The target is the bacterial molybdopterin synthase sulfur carrier subunit.

Target sequence: MNAIVIIPSPLRNLTNGERKVNIDFEGTSSSVKNIIIILDKLYPGTLSKVLDEDNQLHKYVNIFLDGEDIRYLDGVNTKVSDNDELSIVPAVAGGSTGCSLANR

Starting nanobody, numbered sequentially along the chain: EVKLVESGGGLVQPGGSLRLSCAASGFTFSNAAMGWYRQTPGKQRDLVADILVNGETNYGDSVKGRFTISRDNTKNTVYLQMNSLKPEDTAVYYCARPMRENKRRELYWGQGTQVTVSS

A model of the two together, with the target as the first chain:
């Protein structure tokens, strides 16, 4: 199974300039957290920039899975399936306006 | 199987209060975003409030300041405290759990509980 991770500009120094990283995983599905763990094995340092010490999203990072904000789903435990696109995006601290109820 | 059971609805006078409860099962409750929606006859269901995985809350403009969403992860229950009720709040209230199915966000619904605000 394969997922694509889209790397934001501030993190591309860690991925040797790559914007898109292919992540292979076993089984029919995985989790956002596991995809980030595999990403860190390929590009050390990425995990600490995306997840905090409790393995939750850093407050300055959002993740979208095929355009769906995982905070409105299961967070880092959101299921990842084959051919999913996972976008790592810088967040505005202190209550992002992108979280409005109108976007549901 | 996801199961959501709403309770606590009823008839109340304007200015009154109600507390809705939603008992959840069939998933890991503490990892999930949860929401309350309402529907009046002939209209679509509208988001009233939600509580995100990180504990952040959002409210519809018409209920902001009057309604409070909360959760108790030890009881697998989400609540809606409704204060200063108005006749416009009359609706069927639904508990909802957003899930990702077949690459799409889907809402799983409870059966609903009727709230009627009338003098």
């Amino acid at each position: 199974m394969n997922a694509i991770v889209i790397i934001p500009s501030p993190l591309r120094n860690l991925t040797n300039g790559e914007r898109k990283v292919n992540i292979d995983f076993e089984g029919t599905s995985s989790s956002v957290k596991n995809i980030i763990i595999i990403l860190d094995k390929l590009y050390p340092g990425t995990l600490s920039k995306v997840l905090d010490e409790d393995n939750q999203l850093h407050k300055y990072v959002n993740i979208f899975l095929d355009g769906e904000d995982i905070r409105y789903l299961d967070g880092v435990n959101t299921k990842v399936s084959d051919n999913d696109e996972l976008s790592i995006v810088p967040a505005v601290a202190g209550g992002s306006t992108g979280c409005s109820l109108a976007n549901r | 199987e996801v199961k959501l059971v709403e309770s606590g609805g009823g008839l109340v006078q304007p200015g009154g209060s109600l507390r809705l409860s939603c008992a959840a099962s069939g998933f890991t409750f503490s990892n999930a975003a949860m929401g309350w929606y309402r529907q009046t006859p002939g209209k679509q269901r509208d988001l009233v409030a939600d509580i995100l995985v990180n504990g952040e809350t959002n409210y519809g403009d018409s209920v902001k300041g009057r309604f409070t969403i909360s959760r108790d992860n030890t009881k697998n229950t989400v609540y809606l405290q409704m204060n200063s009720l108005k006749p416009e709040d009359t609706a069927v209230y639904y508990c909802a759990r957003p899930m990702r199915e077949n690459k799409r966000r889907e809402l799983y619904w409870g059966q609903g509980t009727q709230v009627t605000v009338s003098s």

All structures and binding effects described here are computed, not measured.

## Mutant 1: Val53

With proline in place of Val53 in CDR2, the nanobody ranks lower, so the starting sequence remains the working design. Valine makes a backbone hydrogen bond with the target's Arg71 and rests against its Asp74 and Gly75. The mutant cannot be placed reliably, perhaps because proline constrains the backbone and has no amide hydrogen to donate.

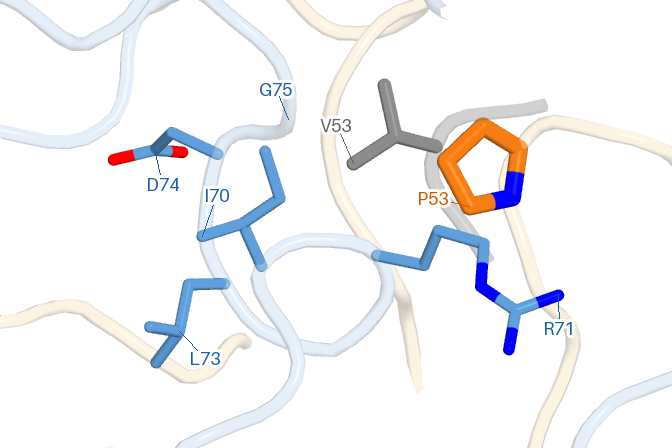
Proline (orange) in place of Val53 (gray), with target residues including Arg71, Asp74 and Gly75 in blue. Throughout, dashed lines are the polar contacts of just the one model drawn; some don't hold up in repeat predictions, and the text doesn't count them.

## Mutant 2: Leu52

Alanine in place of Leu52 raises predicted affinity and enters the working design. Both side chains lie against the target's Arg71 and Tyr72, so the smaller one may simply fit more easily. Elsewhere, binder Arg100 gains contact with target Thr78, while binder Lys103 loses its salt bridge to target Asp66.

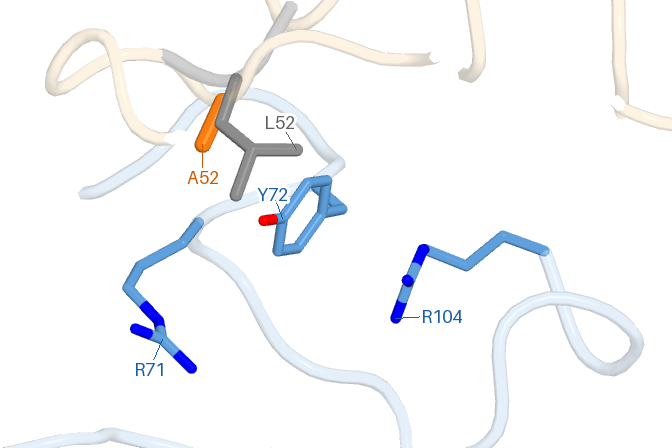
Alanine in place of Leu52, beside target Arg71 and Tyr72.

## Mutant 3: Asp50

Tyrosine in place of Asp50 is computed to be strongly unfavorable. This CDR2 aspartate sits against the target's Tyr72 and forms a salt bridge with its Arg104. Tyrosine removes the charge and probably crowds the site, and no dependable binding mode emerges.

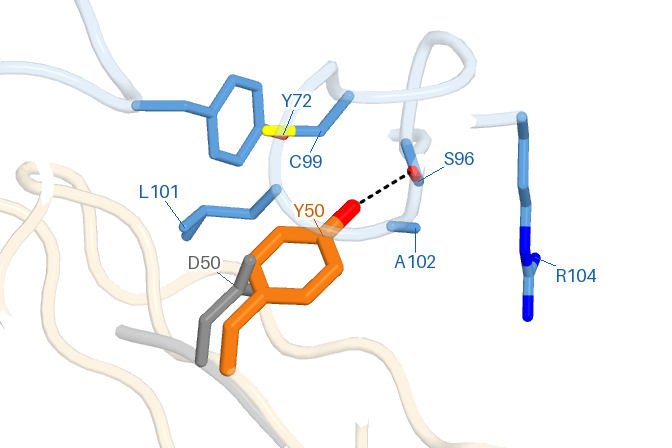
Tyrosine in place of Asp50, near target Tyr72, Leu101 and Arg104.

## Mutant 4: Glu56

With lysine in place of Glu56, predicted affinity falls sharply. A salt bridge from CDR2 to target Arg71 gives way to neighboring positive charges, which likely repel. Binder Asp50 also loses its bridge to target Arg104, though it picks up contact with target Leu101.

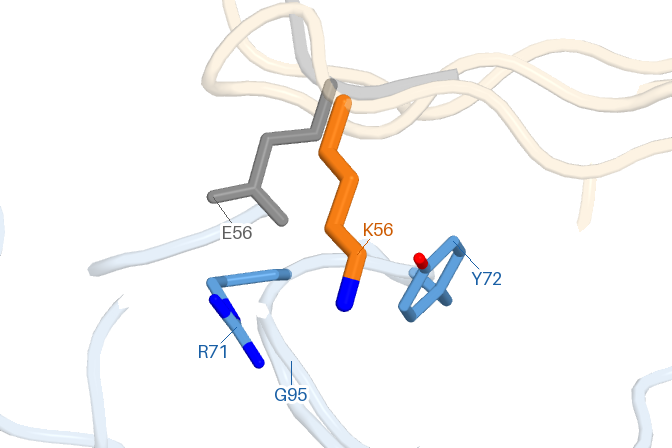
Lysine in place of Glu56, beside target Arg71 and Tyr72.

## Mutant 5: Arg97

Leucine in place of Arg97 in CDR3 ranks far lower. Arginine pairs with the negative charge of target Asp74, which a hydrocarbon side chain cannot do. The mutant's placement becomes uncertain, suggesting that this salt bridge is an anchor.

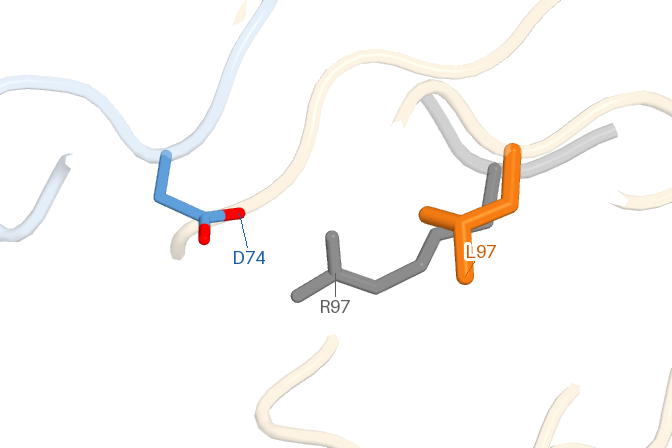
Leucine in place of Arg97, with target Asp74.

## Mutant 6: Asn31 and Arg100

Phenylalanine in place of Asn31, together with serine in place of Arg100, ranks far lower. Asn31 only skims the target, whereas Arg100 lies along target Leu65, Leu73 and Thr78 and bridges to target Asp66 and Asp84. The mutant has no reliable modelled complex. Losing arginine's reach and charge seems the likelier cause, but neither edit is tested alone.

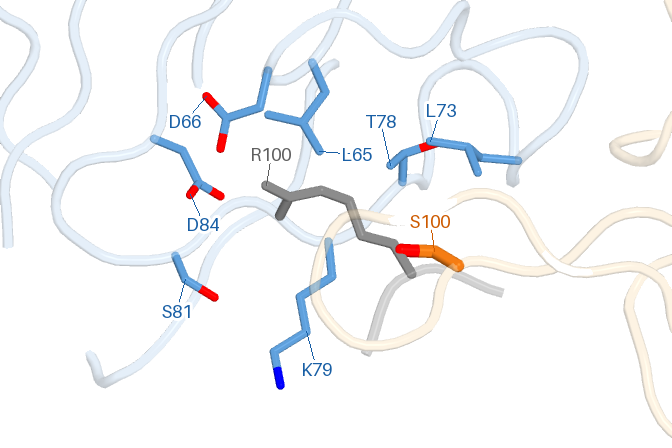
Serine in place of Arg100, near target Leu65, Asp66 and Asp84.

## Mutant 7: Leu107

Tyrosine in place of Leu107 is computed to be favorable and is carried forward. Leucine makes no consistent contact, and tyrosine only grazes target Arg104. The benefit may come from positioning CDR3: binder Lys103 regains its bridge to target Asp66, and binder Arg105 adds a salt bridge to target Glu68 and a hydrogen bond to the backbone of target Tyr72.

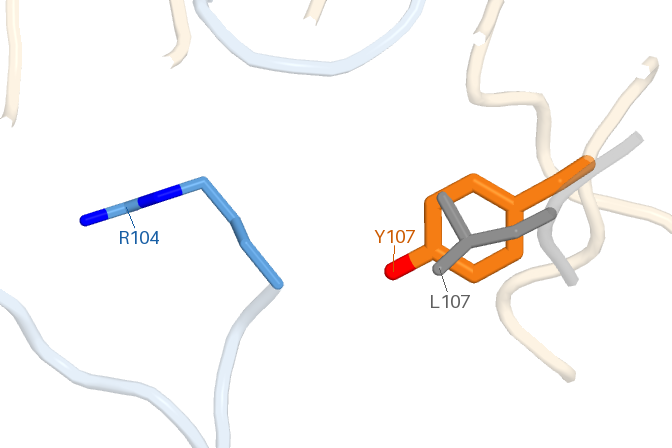
Tyrosine in place of Leu107, with target Arg104.

## Mutant 8: Ala32 and Glu56

With methionine in place of Ala32 and tryptophan in place of Glu56, predicted affinity falls steeply. Methionine presses against target Asp74, which alanine hardly reaches. Tryptophan lies against target Arg71, Gly94 and Gly95, but gives up the salt bridge to Arg71 and a backbone hydrogen bond to target Tyr72. Added packing apparently cannot replace those polar links, though either edit could be responsible.

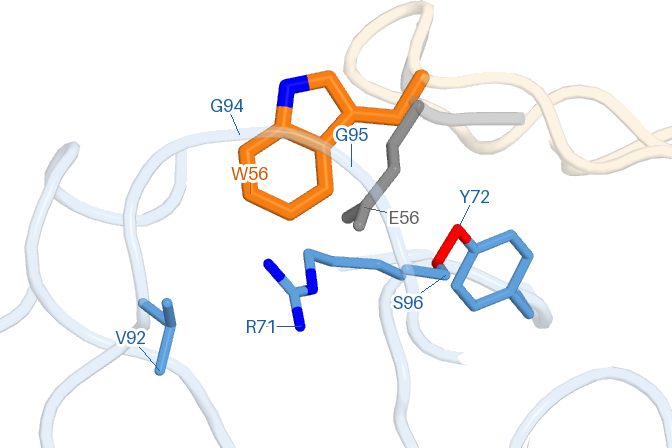
Tryptophan in place of Glu56, near target Arg71, Tyr72, Gly94 and Gly95.

## Mutant 9: Tyr107

Alanine in place of Tyr107 ranks far lower. The binder no longer has a well-defined position, which the loss of a faint touch on target Arg104 does not explain. Since leucine is tolerated and tyrosine preferred, bulk here may support the shape of CDR3.

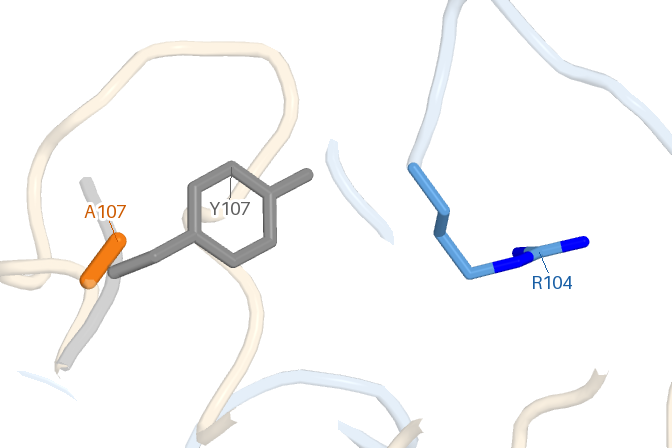
Alanine in place of Tyr107, laid onto the working design's pose beside target Arg104.

## Mutant 10: Asn54

Glutamate in place of Asn54 leaves predicted affinity about level and is not kept. A light touch on target Arg71 becomes a salt bridge, but binder Glu56 loses its own bridge to that arginine, and binder Val53 stops packing against it. The gain and losses appear to cancel.

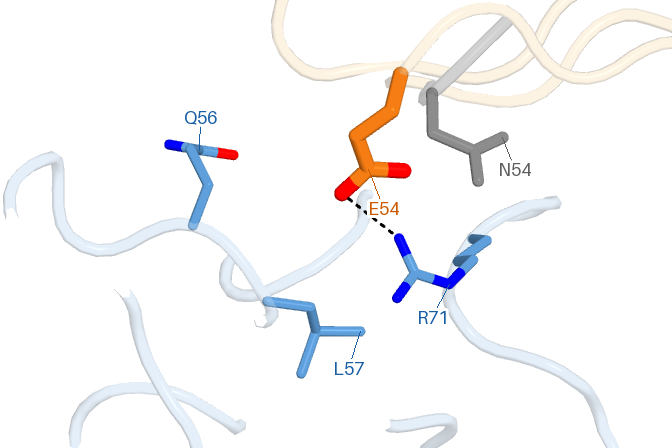
Glutamate in place of Asn54, near target Gln56, Leu57 and Arg71.

## Mutant 11: Met99

Leucine in place of Met99 ranks higher and joins the working design. Both hydrophobic side chains merely brush target Leu73 and Asp74 from CDR3, so the contacts do not explain the gain.

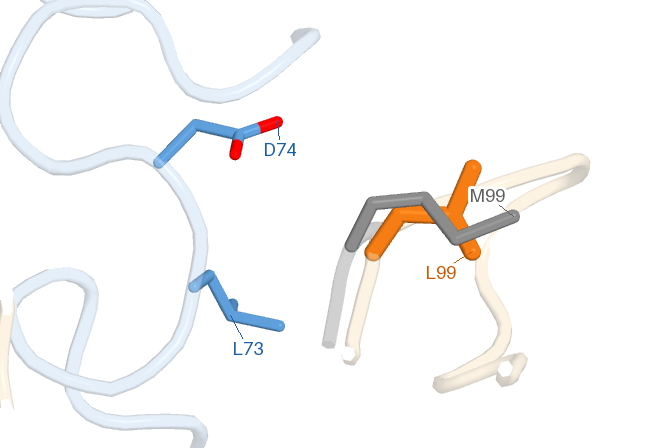
Leucine in place of Met99, beside target Leu73 and Asp74.

## Mutant 12: Val53

Tryptophan in place of Val53 is computed to be highly unfavorable. It keeps the backbone hydrogen bond with target Arg71 but trades contact with target Gly75 for target Gln56. Binder Asn31 gains hydrogen bonds to that glycine and glutamine, while binder Asp50 loses packing against target Arg104. The large ring may push the loops out of their preferred fit.

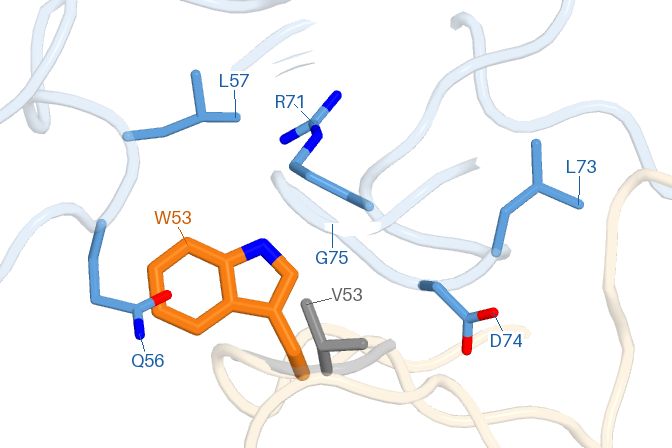
Tryptophan in place of Val53, near target Gln56, Arg71 and Gly75.

## Mutant 13: Leu99

With histidine in place of Leu99, predicted affinity falls. The marginal contacts with target Leu73 and Asp74 persist and offer no explanation. A compact, nonpolar side chain may suit this part of the loop better than a polar ring.

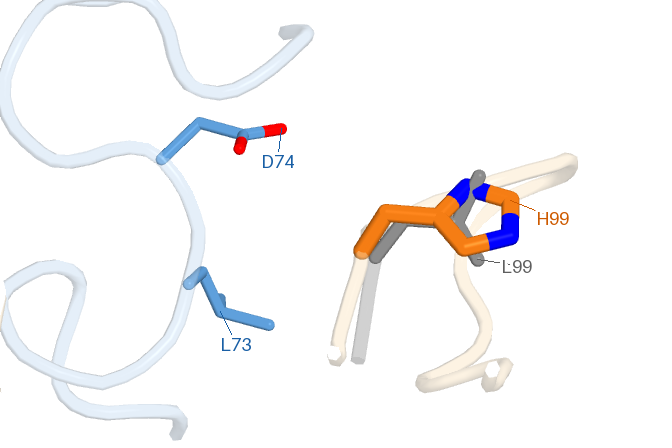
Histidine in place of Leu99, beside target Leu73 and Asp74.

## Mutant 14: Asn54 and Tyr59

The mutant with aspartate in place of Asn54 and threonine in place of Tyr59 ranks higher, and both edits are kept. Aspartate forms a salt bridge with target Arg71. This time binder Glu56 keeps its own bridge and adds a hydrogen bond to target Tyr72, although binder Asp50 loses packing against target Arg104. Position 59 only grazes target Leu101 either way. The shorter acid may share the arginine better than glutamate does, but its effect cannot be separated from threonine's.

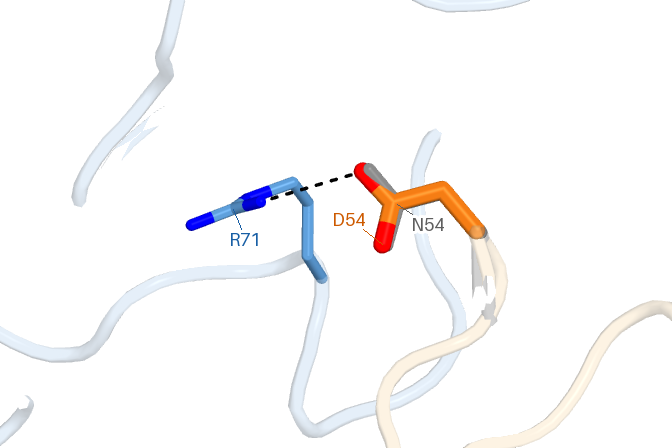
Aspartate in place of Asn54, with target Arg71.

## Mutant 15: Asp50 and Asn58

Valine in place of Asp50, combined with methionine in place of Asn58, is computed to be unfavorable. Valine still meets target Tyr72 but cannot pair with target Arg104. Methionine lies against target Tyr72, Cys99 and Leu101 but loses asparagine's hydrogen bond to that tyrosine, and binder Glu56 loses its bonds there too. Together, the edits seem to trade useful polar contacts for less useful packing.

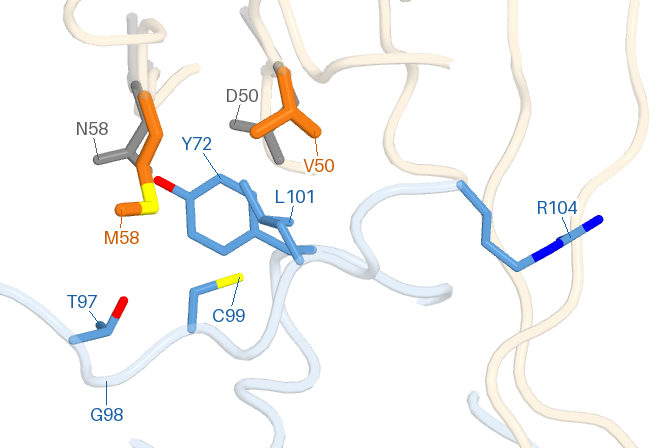
Valine in place of Asp50 and methionine in place of Asn58, near target Tyr72, Leu101 and Arg104.

## Mutant 16: Ala52

With leucine back in place of Ala52, predicted affinity falls sharply. Either residue contacts target Arg71 and Tyr72, but binder Glu56 now loses its hydrogen bonds to that tyrosine. As in mutant 2, this suggests that a small side chain leaves its neighbors room to engage.

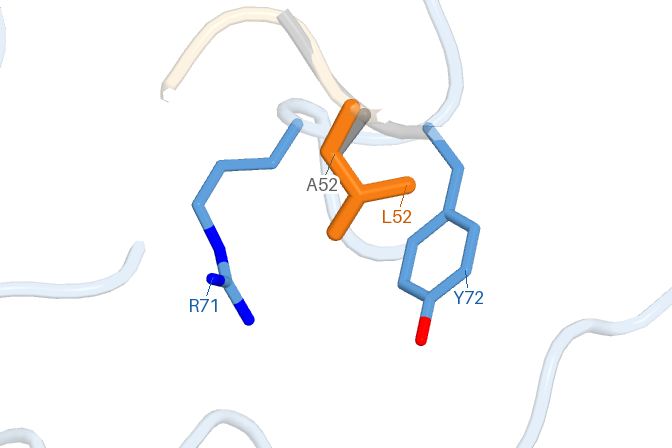
Leucine in place of Ala52, beside target Arg71 and Tyr72.

## Mutant 17: Asn31

Aspartate in place of Asn31 ranks about the same, and the working design is unchanged. Asparagine skims target Leu73, Asp74, Gly75 and Asn77, while aspartate forms a hydrogen bond to the last of these. Such a bond may offer little over the ones the side chain can make with water.

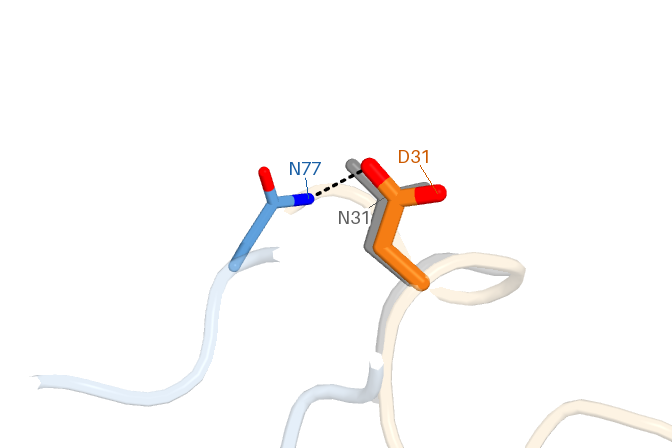
Aspartate in place of Asn31, with target Asn77.

## What the predictions favor

The best design is mutant 14, which ranks far higher than the start and carries Ala52, Asp54, Thr59, Leu99 and Tyr107.

Final sequence: EVKLVESGGGLVQPGGSLRLSCAASGFTFSNAAMGWYRQTPGKQRDLVADIAVDGETNTGDSVKGRFTISRDNTKNTVYLQMNSLKPEDTAVYYCARPLRENKRREYYWGQGTQVTVSS

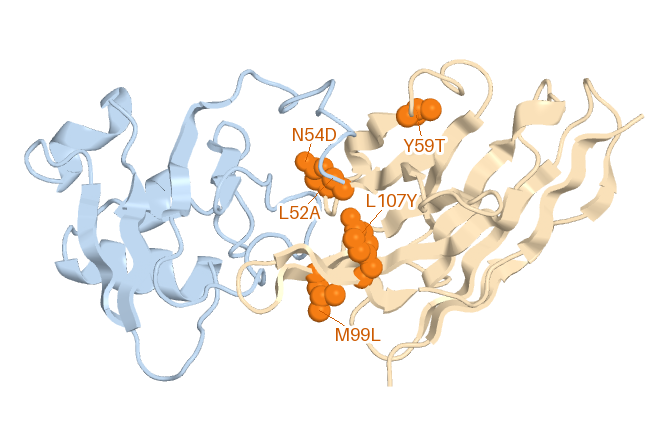
The final complex, with the target pale blue, the binder pale orange and side chains that differ from the start as orange spheres.

The predictions favor a binder that grips the target loop from Arg71 to Gly75 and matches the charges around it. Binder Ala33 and Val53 make backbone hydrogen bonds with target Leu73 and Arg71, respectively. CDR2 does best when acidic, with Asp50 facing target Arg104, and Asp54 and Glu56 sharing target Arg71. It also favors a small residue at 52, valine at 53, and polar groups at 56 and 58 that bond to target Tyr72.

In CDR3, the predictions favor long, positive side chains: Arg97 for target Asp74, and Arg100 and Lys103 for target Asp66 and Asp84. Binder Leu99 and Tyr107 help despite little direct contact. The edits to avoid are those that remove or reverse the paired charges, add bulk at binder positions 50, 52 or 53, put proline at 53 or histidine at 99, or shrink 107 to alanine.